# An antibody meets a CBS domain protein

The target is a CBS domain-containing protein from Saprospirales.

Target sequence: MNQYPSVTKFMATKLITFTPETDIREAIDVILKKKISGAPILNEKRELVGMLSEVDCLRILLEGPYNEEPKKMTKVADYMSTSVKTISTDKTILDAAYEFVHSGFKRLPVTENGQLVGQISRVDVLRAIQKMEPHIKHVPDSWKGREPKLPDHKKSRFSENA

Starting antibody Fv, each chain numbered sequentially: VH: QVQLQESGPGLVKPSETLSLTCTVSGGSISRQDWSWIRQPPGKGLEWIGYIFHEEFTNYNPSLKSRVTISVDTSKKQFSLKLSSVTAADTAVYYCARIYRRGRKLWVTIWGQGTMVTVSS VL: QSALTQPASVSGSPGQSITISCTGTSSLIGRYGGVSWYQQHPGKAPKFMIYDVNSRASGVSNRFSGSKSGNTASLTISGLQAEDEADYYCSSNGDNEPIAFGGGTKLTVL

All structures and binding effects here were predicted by computation, not measured.

## CDR-H1 and the light loops

With D to H at heavy position 33, G to K at light 33 and E to D at light 97, predicted binding improved. Heavy 33 still only grazed the target's L62, light K33 brushed its T82, and light D97 made no lasting contact. These contacts did not explain the gain. All three mutations entered the baseline.

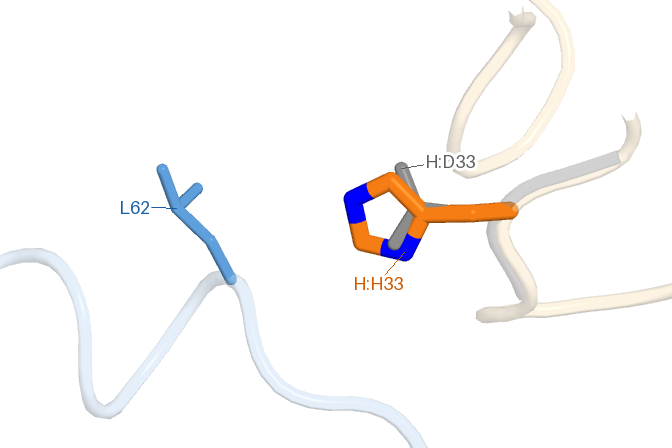
Heavy D to H at 33 beside target L62, with the old side chain gray, the new one orange and target residues blue. These views use one predicted model apiece and draw its polar contacts as dashes; the discussion ignores those that don't recur across predictions.

## Along CDR-H3

For predicted binding, the heavy mutations Y to F at position 99, R to F at 100 and G to S at 102 were severely detrimental. No reliable pose emerged. In the baseline, heavy Y99 lay against target Y66, heavy R100 against L62 and E63, and heavy G102's backbone hydrogen-bonded to E63. Serine may have crowded that close approach, though any of the three could have been responsible.

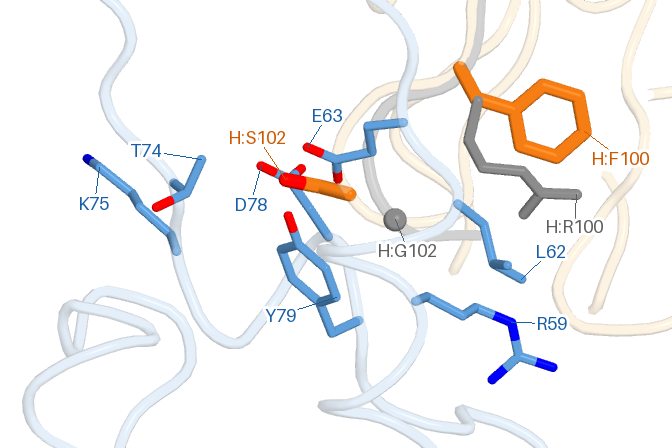
Heavy G to S at 102 and R to F at 100, overlaid on the earlier pose near target R59, L62 and E63.

The candidate with Y to R at heavy position 99 and K to R at heavy 104 lost predicted affinity. Heavy R99 added a salt bridge to target E68, while heavy R104 kept the bridge to D78 but stopped packing there. Light Y32 also left target P20, V49 and M80. The lost packing may have outweighed the new charge pair.

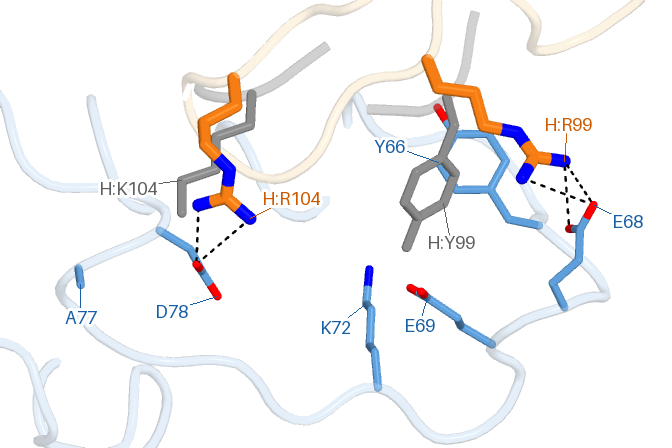
Heavy Y to R at 99 and K to R at 104, with target Y66, E68 and D78.

Given R to H at heavy position 100 and R to Y at heavy 103, modelled binding dropped. Histidine only skimmed target L62 and E63. Tyrosine hydrogen-bonded to target D56 but gave up arginine's salt bridge there and its hydrogen bonds to the Y79 and M80 backbone, suggesting that this site suited a charged group with several donors.

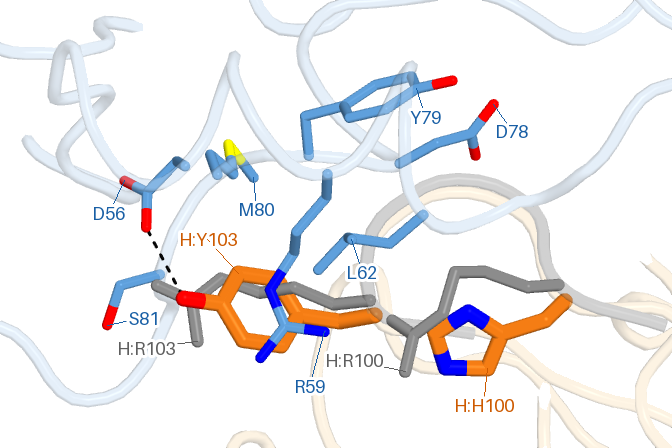
Heavy R to Y at 103 and R to H at 100, with target D56, L62, Y79 and M80.

## Around light position 32

With R to D at heavy position 101, Y to D at light 32 and S to G at light 58, predicted binding weakened sharply, leaving no trustworthy pose. Heavy R101 had paired with target E69 and D78, which would probably repel aspartate. The other aspartate replaced a ring resting on the target's nonpolar P20, V49 and M80.

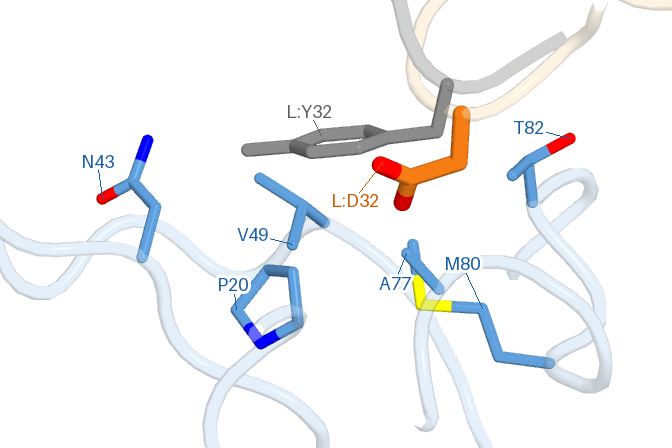
Light Y to D at 32, overlaid on the earlier pose near target P20, V49 and M80.

The light mutations Y to Q at position 32 and Y to N at 51 were detrimental to computed binding. Glutamine reached target M80 but not P20 or V49, and asparagine lost tyrosine's contact with E69. The smaller amides presumably covered less surface than the rings.

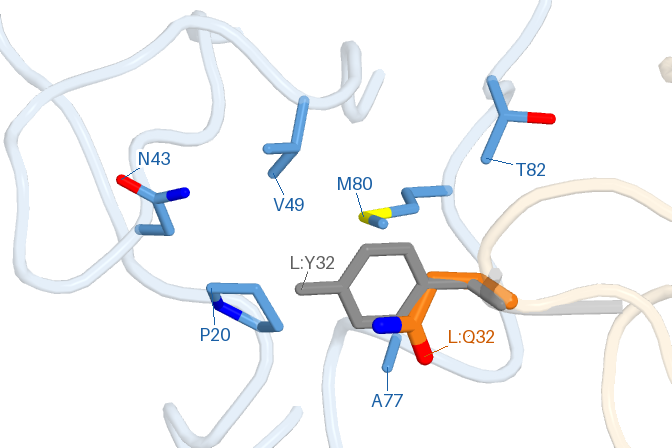
Light Y to Q at 32, with target P20, V49 and M80.

## The target's L62 and T82

The candidate carrying F to Y at heavy position 52 and R to Y at heavy 100 lost modelled affinity. Both tyrosines packed on target L62 and added hydrogen bonds, heavy Y52 to the L61 backbone and heavy Y100 to R59. However, heavy 100 left target E63 and heavy R101 stopped packing on D78, so the loop may have settled less favorably.

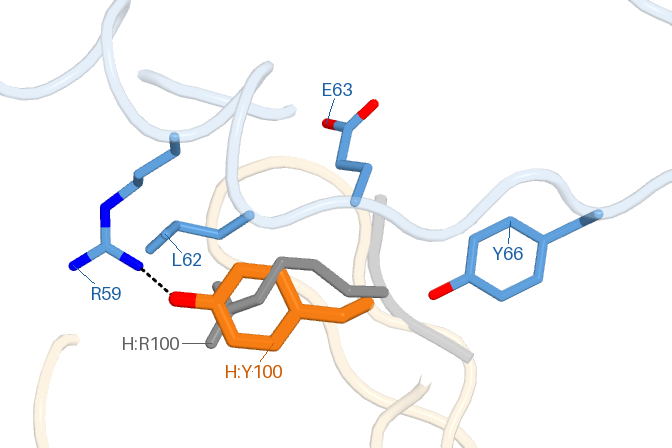
Heavy R to Y at 100, with target R59, L62, E63 and Y66.

Predicted binding stayed level given H to N at heavy position 53, K to N at light 33 and G to P at light 94. Only the lysine had touched the target, faintly at T82. Light Y32 lost its packing, perhaps offset by new contacts from light S27 to target T82 and S83. The baseline was kept.

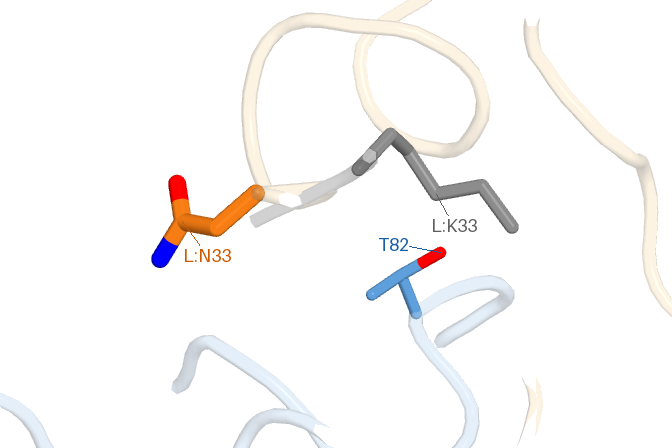
Light K to N at 33, beside target T82.

With H to F at heavy position 33 and G to S at light 34, computed binding held steady, and neither was adopted. Phenylalanine settled against target L62 and E63, while serine stayed off the target. Heavy R100 lost L62 and light N96 lost its hydrogen bond to target R59, possibly cancelling any benefit.

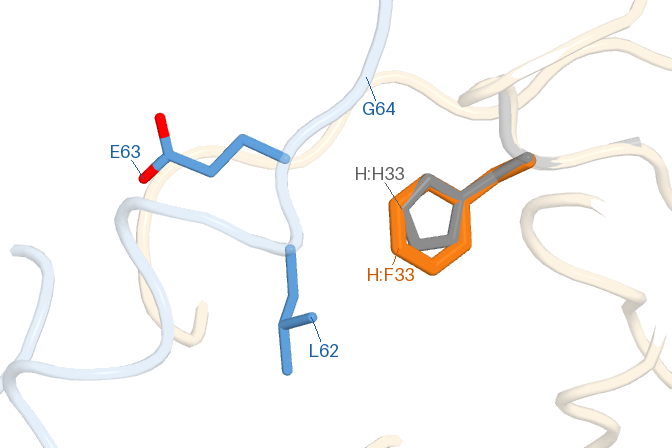
Heavy H to F at 33, with target L62, E63 and G64.

## Heavy position 101 and the target's D78

For predicted binding, R to H at heavy position 31 with R to Q at heavy 101 was neutral, leaving the baseline unchanged. Histidine lost the contact with target P65. Glutamine traded salt bridges to target E69 and D78 for a hydrogen bond to D78 and packing on K72, suggesting that the positive charge was dispensable.

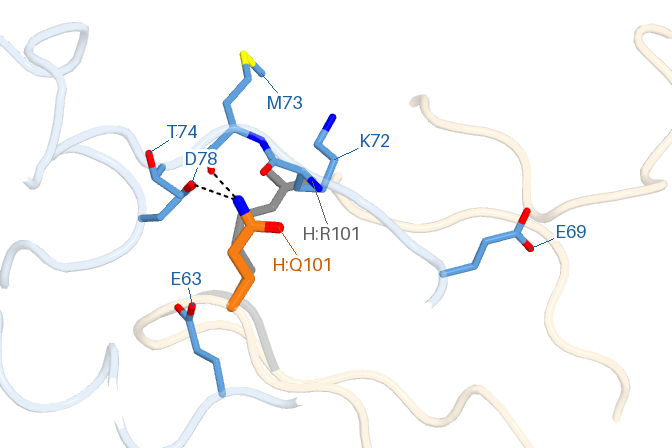
Heavy R to Q at 101, with target E69, K72 and D78.

The candidate with R to M at heavy position 101 and G to S at light 34 gained predicted affinity. Methionine lay against target K72, T74 and D78, and light D52 formed a salt bridge with K72. An uncharged chain plausibly fitted better beside that lysine. Serine again made no lasting contact, making methionine the likelier cause, though it was never tried alone. Both joined the baseline.

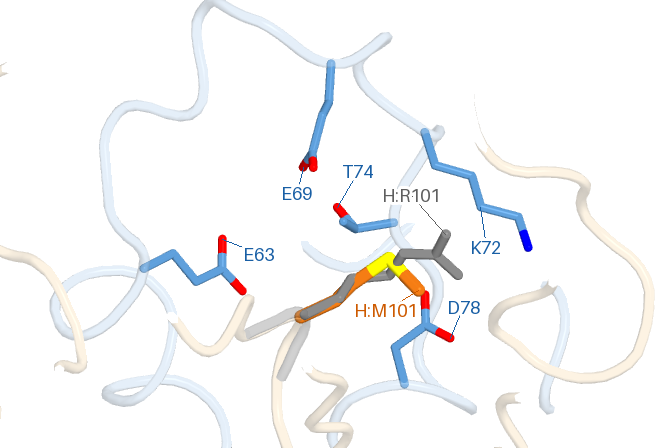
Heavy R to M at 101, with target K72, T74 and D78.

Given F to L at heavy position 52 and M to I at heavy 101, modelled binding stayed level. Leucine still met target L62, and isoleucine kept T74 and D78 while losing K72. Both sites apparently tolerated another hydrophobic shape, but the baseline was retained.

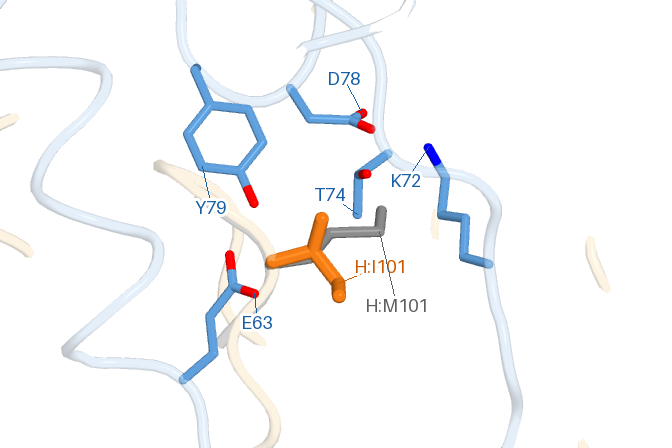
Heavy M to I at 101, with target K72, T74 and D78.

## The target's R59 and surrounding surface

With Y to M at light position 32 and N to Y at light 96, predicted binding weakened. Methionine touched target P20, M80 and T82 but missed V49, and tyrosine lost asparagine's hydrogen bond to R59. Light R31 also lost its salt bridge to target E47. These losses may have added up.

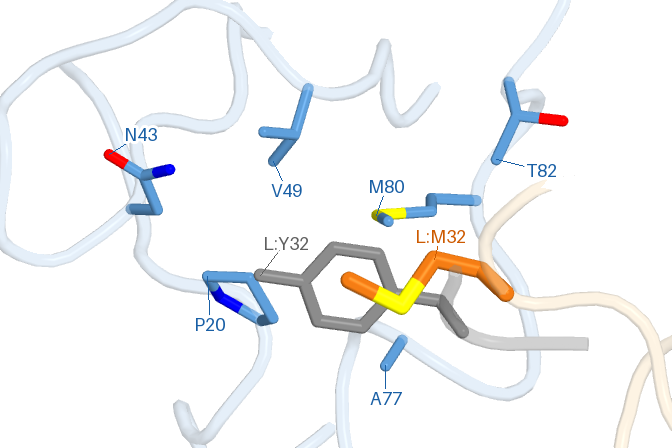
Light Y to M at 32, with target P20, V49, M80 and T82.

R to K at heavy position 100, T to G at heavy 108 and Y to P at light 51 were strongly detrimental to computed binding. Lysine stayed near the target's positive R59 without arginine's packing on L62 and E63 or the backbone hydrogen bond to Y66. The other two sites had only grazed the target, but glycine and proline could have disturbed the backbone: heavy R97 lost target E68, and heavy M101 lost K72 and T74.

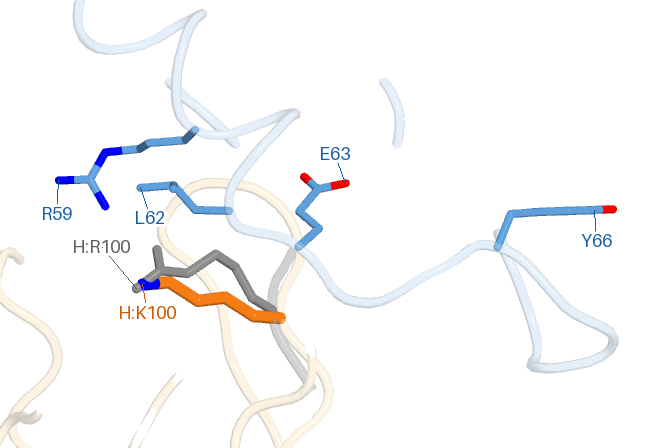
Heavy R to K at 100, with target R59, L62, E63 and Y66.

The candidate with T to Y at heavy position 108 and N to D at light 96 lost predicted affinity. The larger ring only brushed target E68 and E69. Aspartate, despite its complementary charge, lost the hydrogen bond to target R59, and heavy R100 lost its bond to Y66. New bonds from light D95 to target S81 and S83 apparently did not compensate.

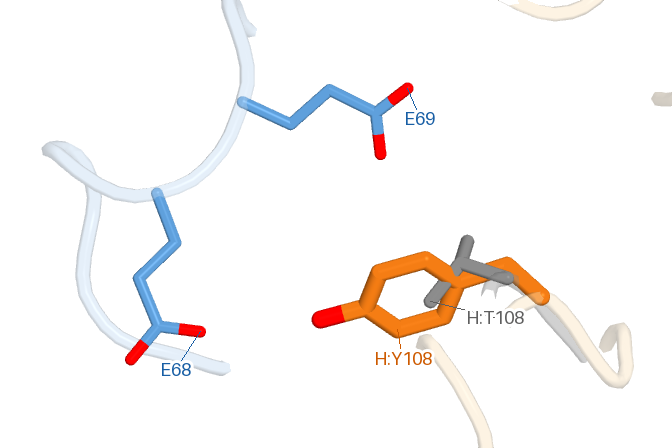
Heavy T to Y at 108, with target E68 and E69.

Given G to D at heavy position 102 and R to L at heavy 103, modelled binding dropped steeply, with no dependable pose. Aspartate probably brought bulk and negative charge too near target E63. Leucine could supply neither arginine's salt bridge to D56 nor its side-chain hydrogen bonds to the Y79 and M80 backbone.

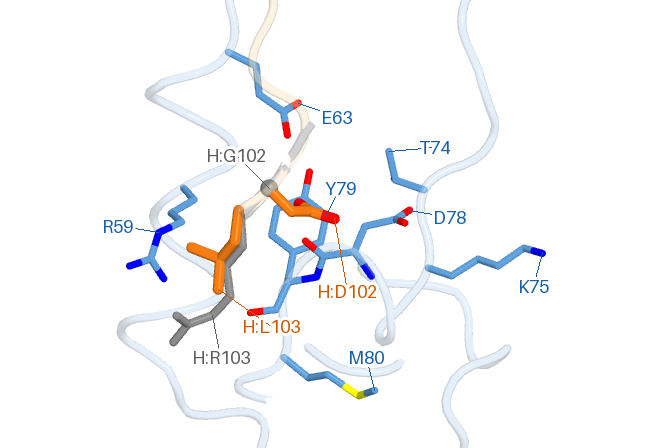
Heavy R to L at 103 and G to D at 102, overlaid on the earlier pose near target E63, Y79 and M80.

## The whole interface

The best design carried heavy H33 and M101 with light K33, S34 and D97. It was predicted to bind far better than the start, with a confidently modelled interface.

Final sequence: VH: QVQLQESGPGLVKPSETLSLTCTVSGGSISRQHWSWIRQPPGKGLEWIGYIFHEEFTNYNPSLKSRVTISVDTSKKQFSLKLSSVTAADTAVYYCARIYRMGRKLWVTIWGQGTMVTVSS VL: QSALTQPASVSGSPGQSITISCTGTSSLIGRYKSVSWYQQHPGKAPKFMIYDVNSRASGVSNRFSGSKSGNTASLTISGLQAEDEADYYCSSNGDNDPIAFGGGTKLTVL

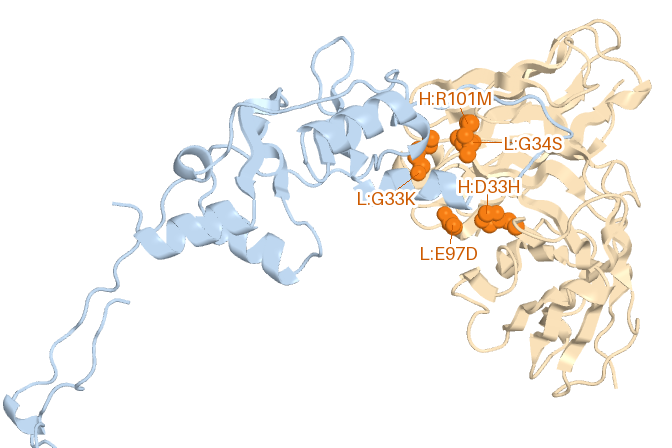
The final complex, with the target pale blue, the binder pale orange and side chains that differ from the start as orange spheres.

Because mutations came in groups, preferences at single positions remained inferences. The predictions favored an interface centered on CDR-H3: heavy R103 for target D56 and the D78 to M80 backbone, heavy G102 against E63, and heavy R100 across L62 and E63. Heavy R97 and K104 paired with the target's acidic E68, E69 and D78, heavy Y99 lay on Y66, and heavy 101 suited methionine or isoleucine near T74.

Around that loop, they favored a hydrophobic heavy 52 on target L62, light Y32 over P20, V49 and M80, and light N96 toward R59. They argued against acids at heavy 101 or 102, replacing either arginine at heavy 100 or 103, and giving up existing packing for an extra polar contact.